The target was a DUF982 domain-containing protein from Phyllobacteriaceae: MDTTAFRISVRLSLGGDVVEVDTLNEAAEFLRHWPAARRGPVYTCALKGCEAALGGTMKVEDARRAFESFARITGILVNSRRIAVGPGATGLSFPGTAVRH

The starting binder was a nanobody: QVQLVETGGGLVQAGGSLRLSCAASGNIFIIYGMGWYRQAPGKQRELVAAITILGKANYADSVQGRFTISRDNAKNAVYLQMNSLTPEDTAVYFCNAKELLNPPTGGTEDYWGQGTQVTVSS

Predicted complex (target, then binder):
């Protein structure tokens, strides 16, 4: 089954970095890395929504909304109109050449 | 805490290839991005390539088409395949990982490896 694209990306704010989630498969992949101890009802709804849409039993937009709600409730949803302009297509912000971390 | 272990550096003739590897270990929430930076003597550290947890990659213009970044999410590992190396690629290469810490309040953290020397002789 090929990736099914969202009409509107769900954008995640990760410490000032923006990661764009463009497809059901990307949303599911992000969710699979969510720690087990933090997998509450909104996580379950988002994952099941993405799985159902991948299987053809739910609309892609409904799964997108479930994932967006997960991001909102967990506090990582981007509300700004920031363009995802990090280096290249990733949206990640990389430190300048003189950065210590 | 997260620790990064880099391998694969060394000495190579111009036109040759090297593959760098880096794995993150420790108490990890989510590593949402990984990448490679380099620093040559007398120059500032510069981004070489980066890849997100979702597999989206970007490259510095100077390495586009010659280097390939990839990631193994299960191992929290990142790789840099470096082909068609030139003396200008000589630098210490650093692995970087970006961790999301227990959102919404934990923020994020950057981790850096110790660096691995890549030397390309003419």
């Amino acid at each position: 089954m090929d990736t099914t694209a969202f009409r509107i990306s769900v954008r995640l704010s990760l410490g000032g970095d923006v990661v764009e989630v463009d497809t059901l498969n990307e949303a599911a992949e992000f969710l699979r890395h969510w720690p087990a101890a933090r997998r509450g009802p909104v996580y379950t709804c988002a994952l099941k929504g993405c799985e159902a849409a991948l299987g053809g039993t739910m609309k892609v937009e409904d799964a997108r909304r479930a994932f967006e709600s997960f991001a909102r409730i967990t506090g990582i949803l981007v509300n700004s109109r920031r363009i995802a302009v990090g280096p290249g297509a990733t949206g990640l912000s990389f430190p300048g050449t003189a950065v210590r971390h | 805490q997260v620790q990064l272990v880099e391998t694969g550096g060394g000495l190579v003739q111009a036109g040759g290839s090297l593959r760098l590897s880096c794995a993150a270990s420790g108490n990890i929430f989510i590593i949402y991005g990984m990448g490679w930076y380099r620093q040559a003597p007398g120059k500032q550290r510069e981004l070489v390539a980066a890849i997100t947890i979702l597999g989206k990659a970007n490259y510095a213009d100077s390495v586009q088409g010659r280097f390939t970044i990839s990631r193994d999410n299960a191992k929290n590992a990142v790789y840099l395949q470096m082909n068609s190396l030139t003396p200008e690629d000589t630098a210490v290469y650093f692995c970087n990982a970006k961790e999301l810490l227990n959102p919404p309040t934990g923020g994020t953290e950057d981790y850096w490896g110790q660096g691995t020397q890549v030397t390309v002789s003419s």

The site combined target strand residues (Leu14, Asp17, Val19 to Val21), a helix face running from Glu26 to His33, and loops bearing Trp34, Pro35, Arg38 and Gly75. The starting binder also reached target Thr90 to Phe94. Both chains are numbered sequentially, without an antibody scheme. All structures and binding changes were computed, and none was measured in the lab. Each mutant was built on the baseline, the best design up to that point, and compared with it.

## Mutant 1

Asparagine was examined in place of Thr52, a CDR2 residue that lay against target Thr90 and Leu92. Predicted binding was enhanced, and this mutant became the baseline. Asn52 kept those contacts and added a hydrogen bond to the Thr90 backbone, probably because its amide reaches farther than a threonine hydroxyl.

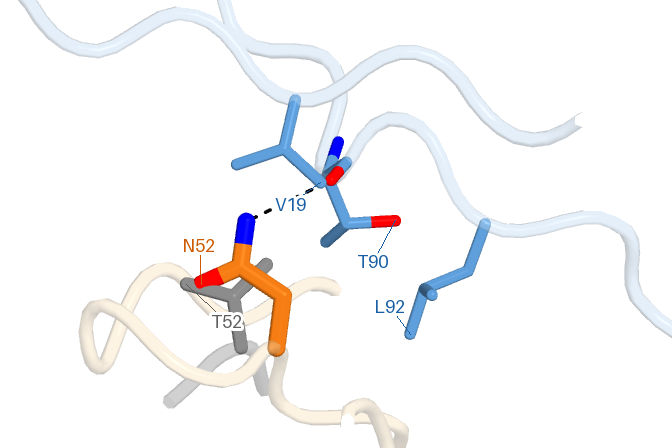
Asparagine (orange) in place of Thr52 (gray), with target Val19, Thr90 and Leu92 (blue). Only one of the repeated predictions is pictured each time, with dashes for its possible hydrogen bonds; the discussion ignores those that don't recur across predictions.

## Mutant 2

Valine replaced Tyr32 in CDR1, which touched target Leu14, Asp17 and Leu92. Asparagine replaced Leu54 in CDR2, which rested on target Val19, Val21, Glu26 and Phe30. Following these substitutions, the complex showed greatly impaired predicted binding and could not be modelled reliably. Losing an aromatic ring and putting an amide on a largely hydrophobic patch could each have been costly.

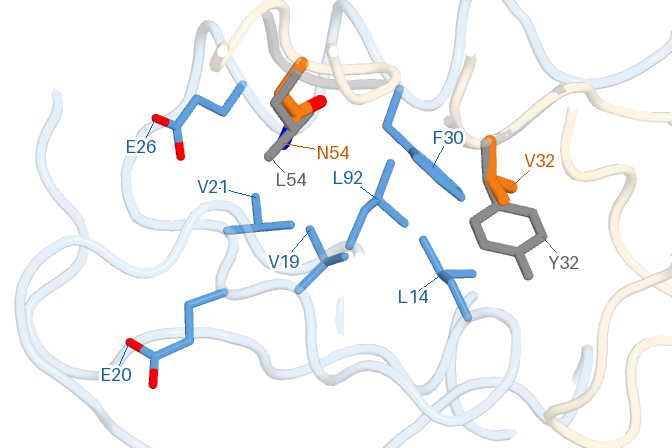
Valine in place of Tyr32 and asparagine in place of Leu54, with target Leu14, Val19, Glu20, Val21, Glu26, Phe30 and Leu92.

## Mutant 3

In CDR2, leucine replaced Ile53, which contacted target Phe30 and His33, and threonine replaced Asn58, which hydrogen-bonded to target Thr90. The pair was predicted to be a wash and was not kept. Leu53 met the same rings, as might be expected of an isomer. Thr58 gave up the hydrogen bond but touched Thr90 and Phe94, while binder Tyr32 bonded to target Asp17.

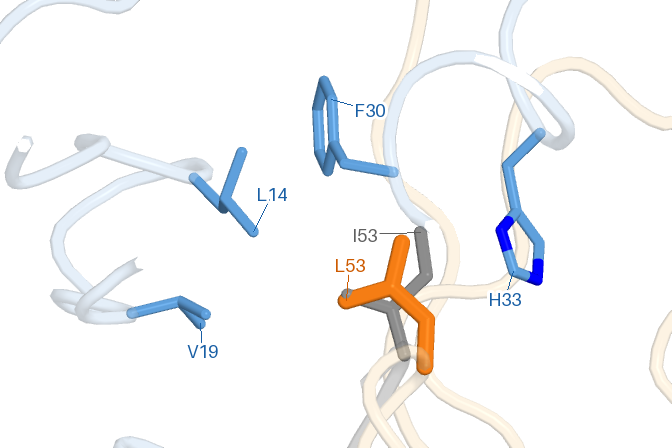
Leucine in place of Ile53, with target Leu14, Val19, Phe30 and His33.

## Mutant 4

Methionine was examined in place of CDR1 Phe29, which lay on target Pro35 and Arg38. In CDR3, aspartate replaced Lys98 and tyrosine replaced Asn102, which hydrogen-bonded to the target's Ser93 backbone and Arg38, respectively. Predicted binding was diminished, and the baseline stood. Met29 kept only Pro35, Asp98 made no lasting contact, and Tyr102 merely leaned on Arg38. The binder shifted and Asn52 lost its bond to target Thr90, so lost hydrogen bonding was a plausible cause.

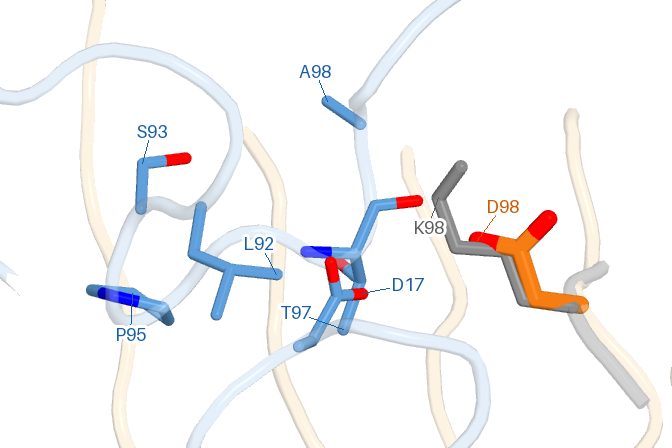
Aspartate in place of Lys98, with target Asp17, Leu92, Ser93, Pro95, Thr97 and Ala98.

## Mutant 5

Tyrosine replaced CDR1 Ile30, which touched target Trp34 and Pro35. In CDR2, phenylalanine replaced Ala50, beside target Phe94, and leucine replaced Asn52, the partner of target Thr90 and Leu92. The complex showed impaired predicted binding, and the mutant was dropped. Tyr30 added contacts with target Phe30 and His33, including a backbone hydrogen bond, but Phe50 found no stable partner and Leu52 only grazed target Val19. The binder moved, perhaps to accommodate the added bulk.

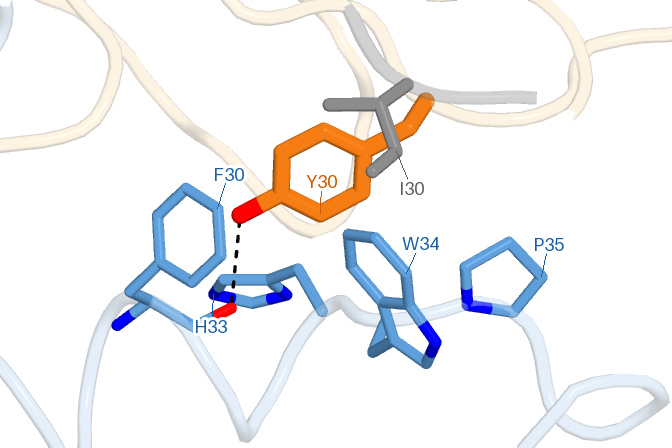
Tyrosine in place of Ile30, with target Phe30, His33, Trp34 and Pro35.

## Mutant 6

In CDR1, leucine replaced both Ile30, against target Trp34 and Pro35, and Gly33, which brushed target Leu92. The pair was predicted to be an improvement and became the baseline. Leu30 contacted Trp34 and Leu33 just reached target Asp17. Binder Tyr32 traded target Asp17 and Leu92 for Gly15, and binder Ala50 left target Phe94. These contacts did not explain the gain, though the leucines may have altered the loop's shape.

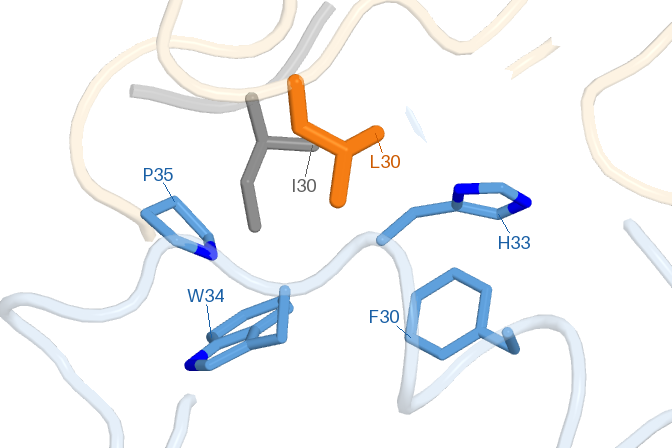
Leucine in place of Ile30, with target Phe30, His33, Trp34 and Pro35.

## Mutant 7

Isoleucine was examined in place of Leu30, which touched target Trp34, along with serine in place of Asn52, which by then only skimmed target Val19. Predicted binding was sharply diminished, and neither was kept. The binder shifted, with Ile30 on target Trp34 and Pro35 and Ser52 out of stable contact. So small a contact change did not account for the loss.

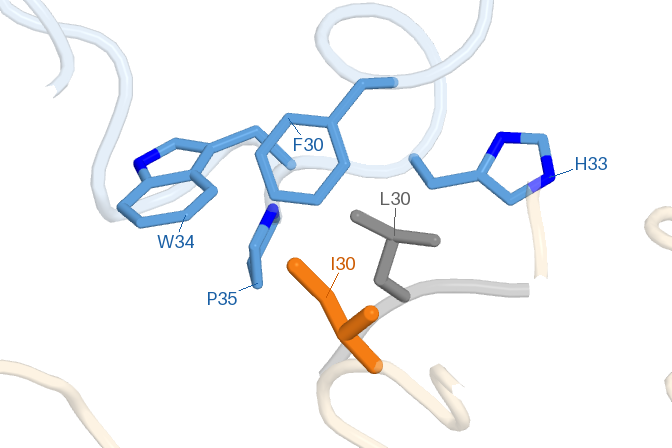
Isoleucine in place of Leu30, with target Phe30, His33, Trp34 and Pro35.

## Mutant 8

Valine replaced Leu30, the partner of target Trp34, and phenylalanine replaced Tyr32, which lay on target Leu14 and Gly15. The complex showed severely impaired predicted binding, and the baseline stood. Val30 reached only target Pro35, and Phe32 only Leu14. As the binder moved, its Pro103 lost target Trp34 and a backbone hydrogen bond to Arg38. The shorter valine or the missing hydroxyl may have unsettled the fit.

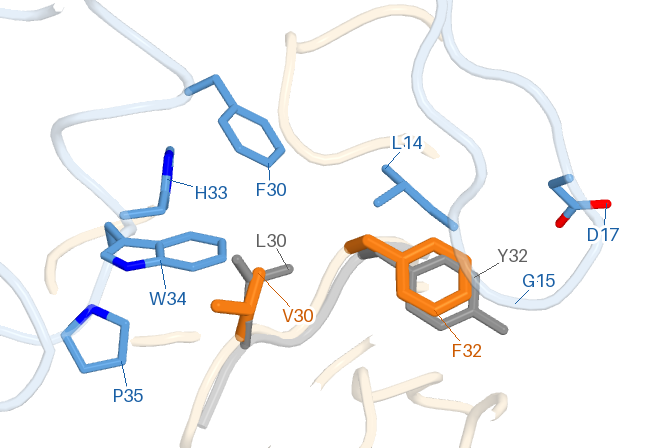
Valine in place of Leu30 and phenylalanine in place of Tyr32, with target Leu14, Gly15, Asp17, Phe30, His33, Trp34 and Pro35.

## Mutant 9

Leucine alone replaced Phe29, which rested on target Pro35 and Arg38. The substitution was predicted to be a wash and was not adopted. The binder shifted, and Leu29 made only glancing contact with target His33 and Pro35, suggesting that the aromatic ring was dispensable.

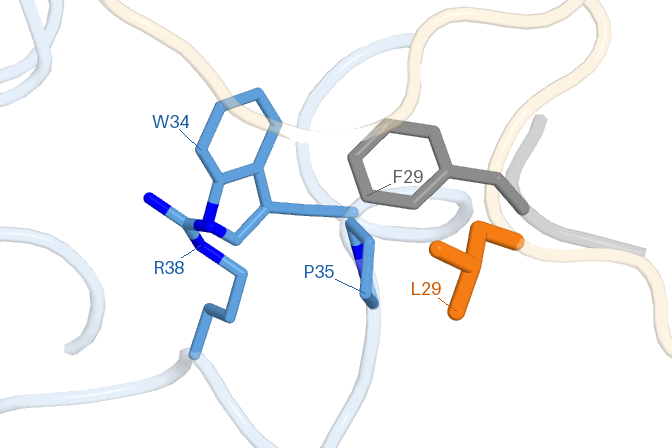
Leucine in place of Phe29, with target Trp34, Pro35 and Arg38.

## Mutant 10

Leucine was again examined in place of Phe29, beside target Pro35 and Arg38. In CDR3, glutamate replaced Asn102, which hydrogen-bonded to Arg38, and arginine replaced Pro104, which brushed target Thr74 and Gly75. Predicted binding was enhanced, and all three entered the baseline.

Leu29 lay on Pro35, and Glu102 only grazed Arg38, whose backbone partner on the binder switched from Pro103 to Leu101. Arg104 met Thr74 and hydrogen-bonded to the target's Ile73 backbone. Since Leu29 alone had been neutral, the CDR3 pair probably mattered, perhaps through arginine's long reach.

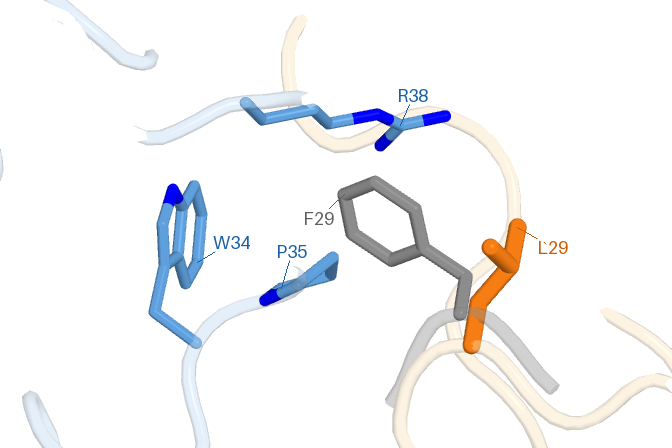
Leucine in place of Phe29, with target Trp34, Pro35 and Arg38.

## Mutant 11

Glycine replaced both Pro103, which sat against target Trp34 and Arg38, and Arg104, which engaged target Ile73 and Thr74. The complex showed impaired predicted binding, and the mutant was dropped. Both glycines only skimmed the target around Thr74 to Ile76. Lost packing, the missing hydrogen bond and a more flexible loop could all have contributed.

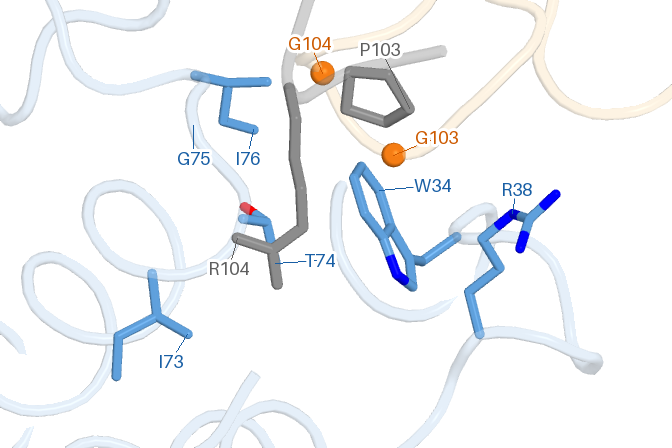
Glycine in place of Pro103 and Arg104, with target Trp34, Arg38, Ile73, Thr74, Gly75 and Ile76.

## Mutant 12

In CDR3, leucine replaced Gly107, which had no lasting target contact, and serine replaced Thr108, which brushed target Gly15. The pair was predicted to be an improvement and became the baseline. Neither position gained a contact, but binder Leu100 settled onto target Leu14. The benefit was probably indirect, through the loop's conformation.

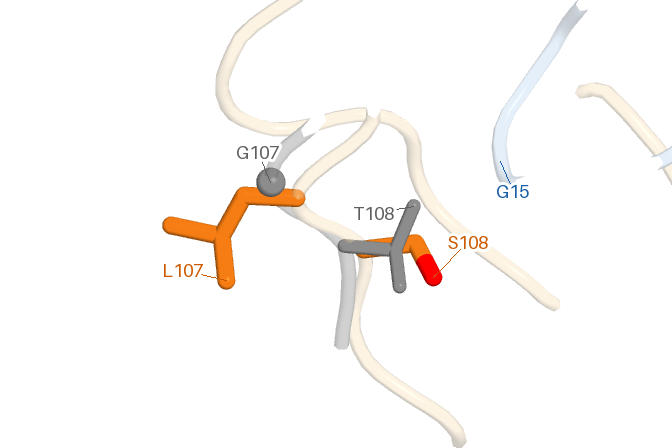
Leucine in place of Gly107 and serine in place of Thr108, with target Gly15.

## Mutant 13

Glutamate was examined in place of Leu30, then on target Trp34 and Pro35. Phenylalanine replaced Leu33, near target Asp17, and lysine replaced Arg104, which bonded to the target's Ile73 backbone. Predicted binding was greatly diminished, and the baseline stood. Glu30 kept only Pro35, Phe33 pressed on Asp17, and Lys104 touched target Thr74 without the hydrogen bond. The binder shifted, pulling Ile53 off target Phe30 and Leu54 off target Val21. A charge beside the hydrophobic Trp34 ring was one possible cause.

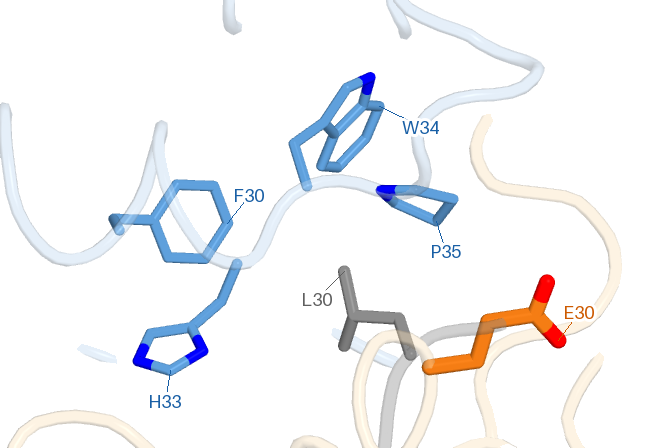
Glutamate in place of Leu30, with target Phe30, His33, Trp34 and Pro35.

## Mutant 14

Arginine replaced Asn58, by then without a stable partner, and aspartate replaced Leu100, which rested on target Leu14. The complex showed impaired predicted binding, and neither was kept. Arg58 reached target Leu92 and Phe94 and hydrogen-bonded to the Ser93 backbone. Asp100 stayed on Leu14 and bonded to the target's Gly15 backbone. The cost of shedding water from a carboxylate beside a leucine may have outweighed these additions.

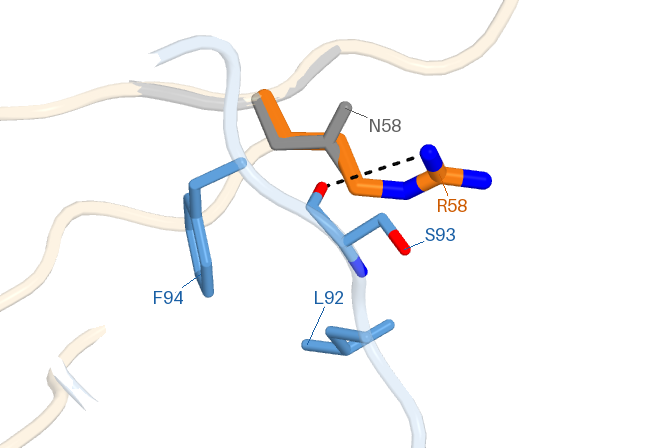
Arginine in place of Asn58, with target Leu92, Ser93 and Phe94 and the old binder laid onto the new pose.

## Mutant 15

Lysine replaced Leu54, which covered target Val19, Val21, Glu26 and Phe30, and glutamate replaced Pro103, against target Trp34 and Arg38. The pair was predicted to be a major setback and was dropped. Lys54 formed salt bridges with target Asp22 and Glu26 and bonded to the Glu20 backbone, but left Val21 and Phe30. Glu103 paired with Arg38, while binder Asn73 lost its hydrogen bond to target Glu29. Charge pairing apparently could not make up for leucine's hydrophobic fit, proline's rigidity, or both.

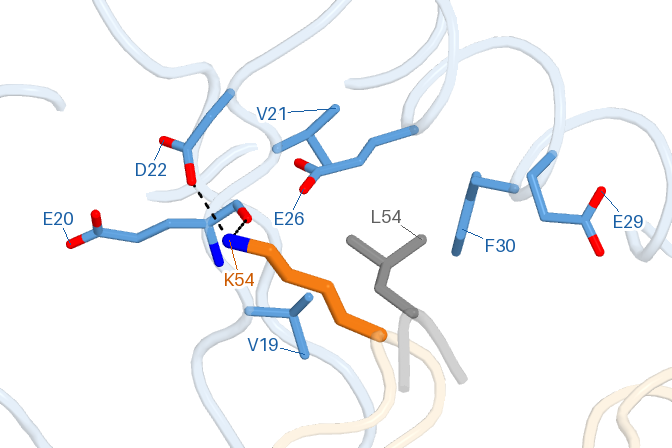
Lysine in place of Leu54, with target Val19, Glu20, Val21, Asp22, Glu26, Glu29 and Phe30.

## Mutant 16

Isoleucine was examined in place of Leu30, on target Trp34 and Pro35, along with tyrosine in place of Leu100, on target Leu14. Predicted binding was sharply diminished, and the baseline stood. Ile30 kept the same partners, and Tyr100 extended to target Gly15 and Ile76, so the contacts did not explain the loss. Isoleucine's branch near the backbone or tyrosine's bulk may have fitted poorly.

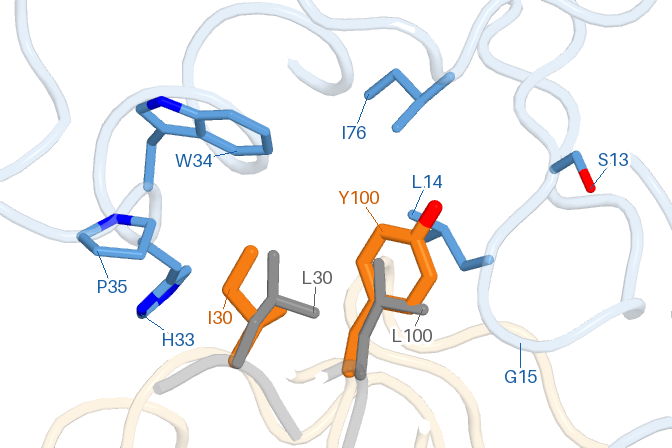
Isoleucine in place of Leu30 and tyrosine in place of Leu100, with target Ser13, Leu14, Gly15, His33, Trp34, Pro35 and Ile76 and the old binder laid onto the new pose.

## The resulting design

Mutant 12 was the best overall, with a confidently modelled interface and far better predicted binding than the start. It carried Leu29, Leu30, Leu33, Asn52, Glu102, Arg104, Leu107 and Ser108.

Its sequence was: QVQLVETGGGLVQAGGSLRLSCAASGNILLIYLMGWYRQAPGKQRELVAAINILGKANYADSVQGRFTISRDNAKNAVYLQMNSLTPEDTAVYFCNAKELLEPRTGLSEDYWGQGTQVTVSS

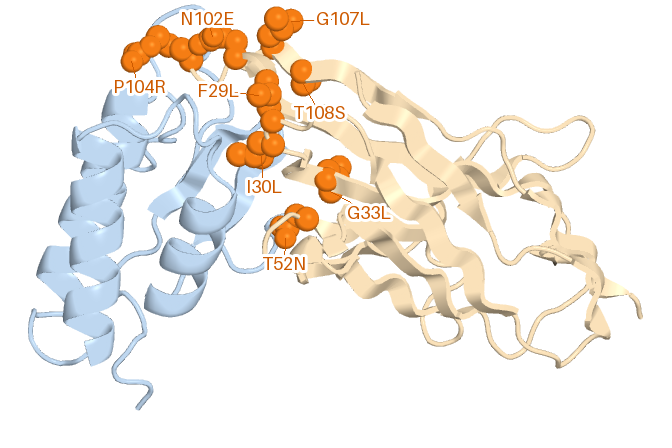
The final complex, with the target pale blue, the binder pale orange and side chains that differ from the start as orange spheres.

The predictions favored a hydrophobic center: binder Leu30 on target Trp34 and Pro35, Leu54 on the Val19, Val21 and Phe30 patch, and isoleucine or leucine at 53 against target Phe30 and His33. Binder Tyr32 and Leu100 covered target Leu14, and Pro103 met target Trp34 and Arg38. Polar support came from binder Arg104 reaching the target's Ile73 backbone and the Leu101 backbone bonding to target Arg38. Binder Lys56, paired with target Asp22 and Glu26, and Asn73, bonded to target Glu29, were never varied. The early contacts with target Thr90 to Phe94 did not persist.

The predictions disfavored mutants with polar or charged residues at binder positions 54 and 100, glycines at 103 and 104, or replacements for Leu30 or Tyr32, although each was tested only alongside other substitutions. Additional salt bridges and hydrogen bonds did not rescue designs that gave up well-fitting hydrophobic side chains.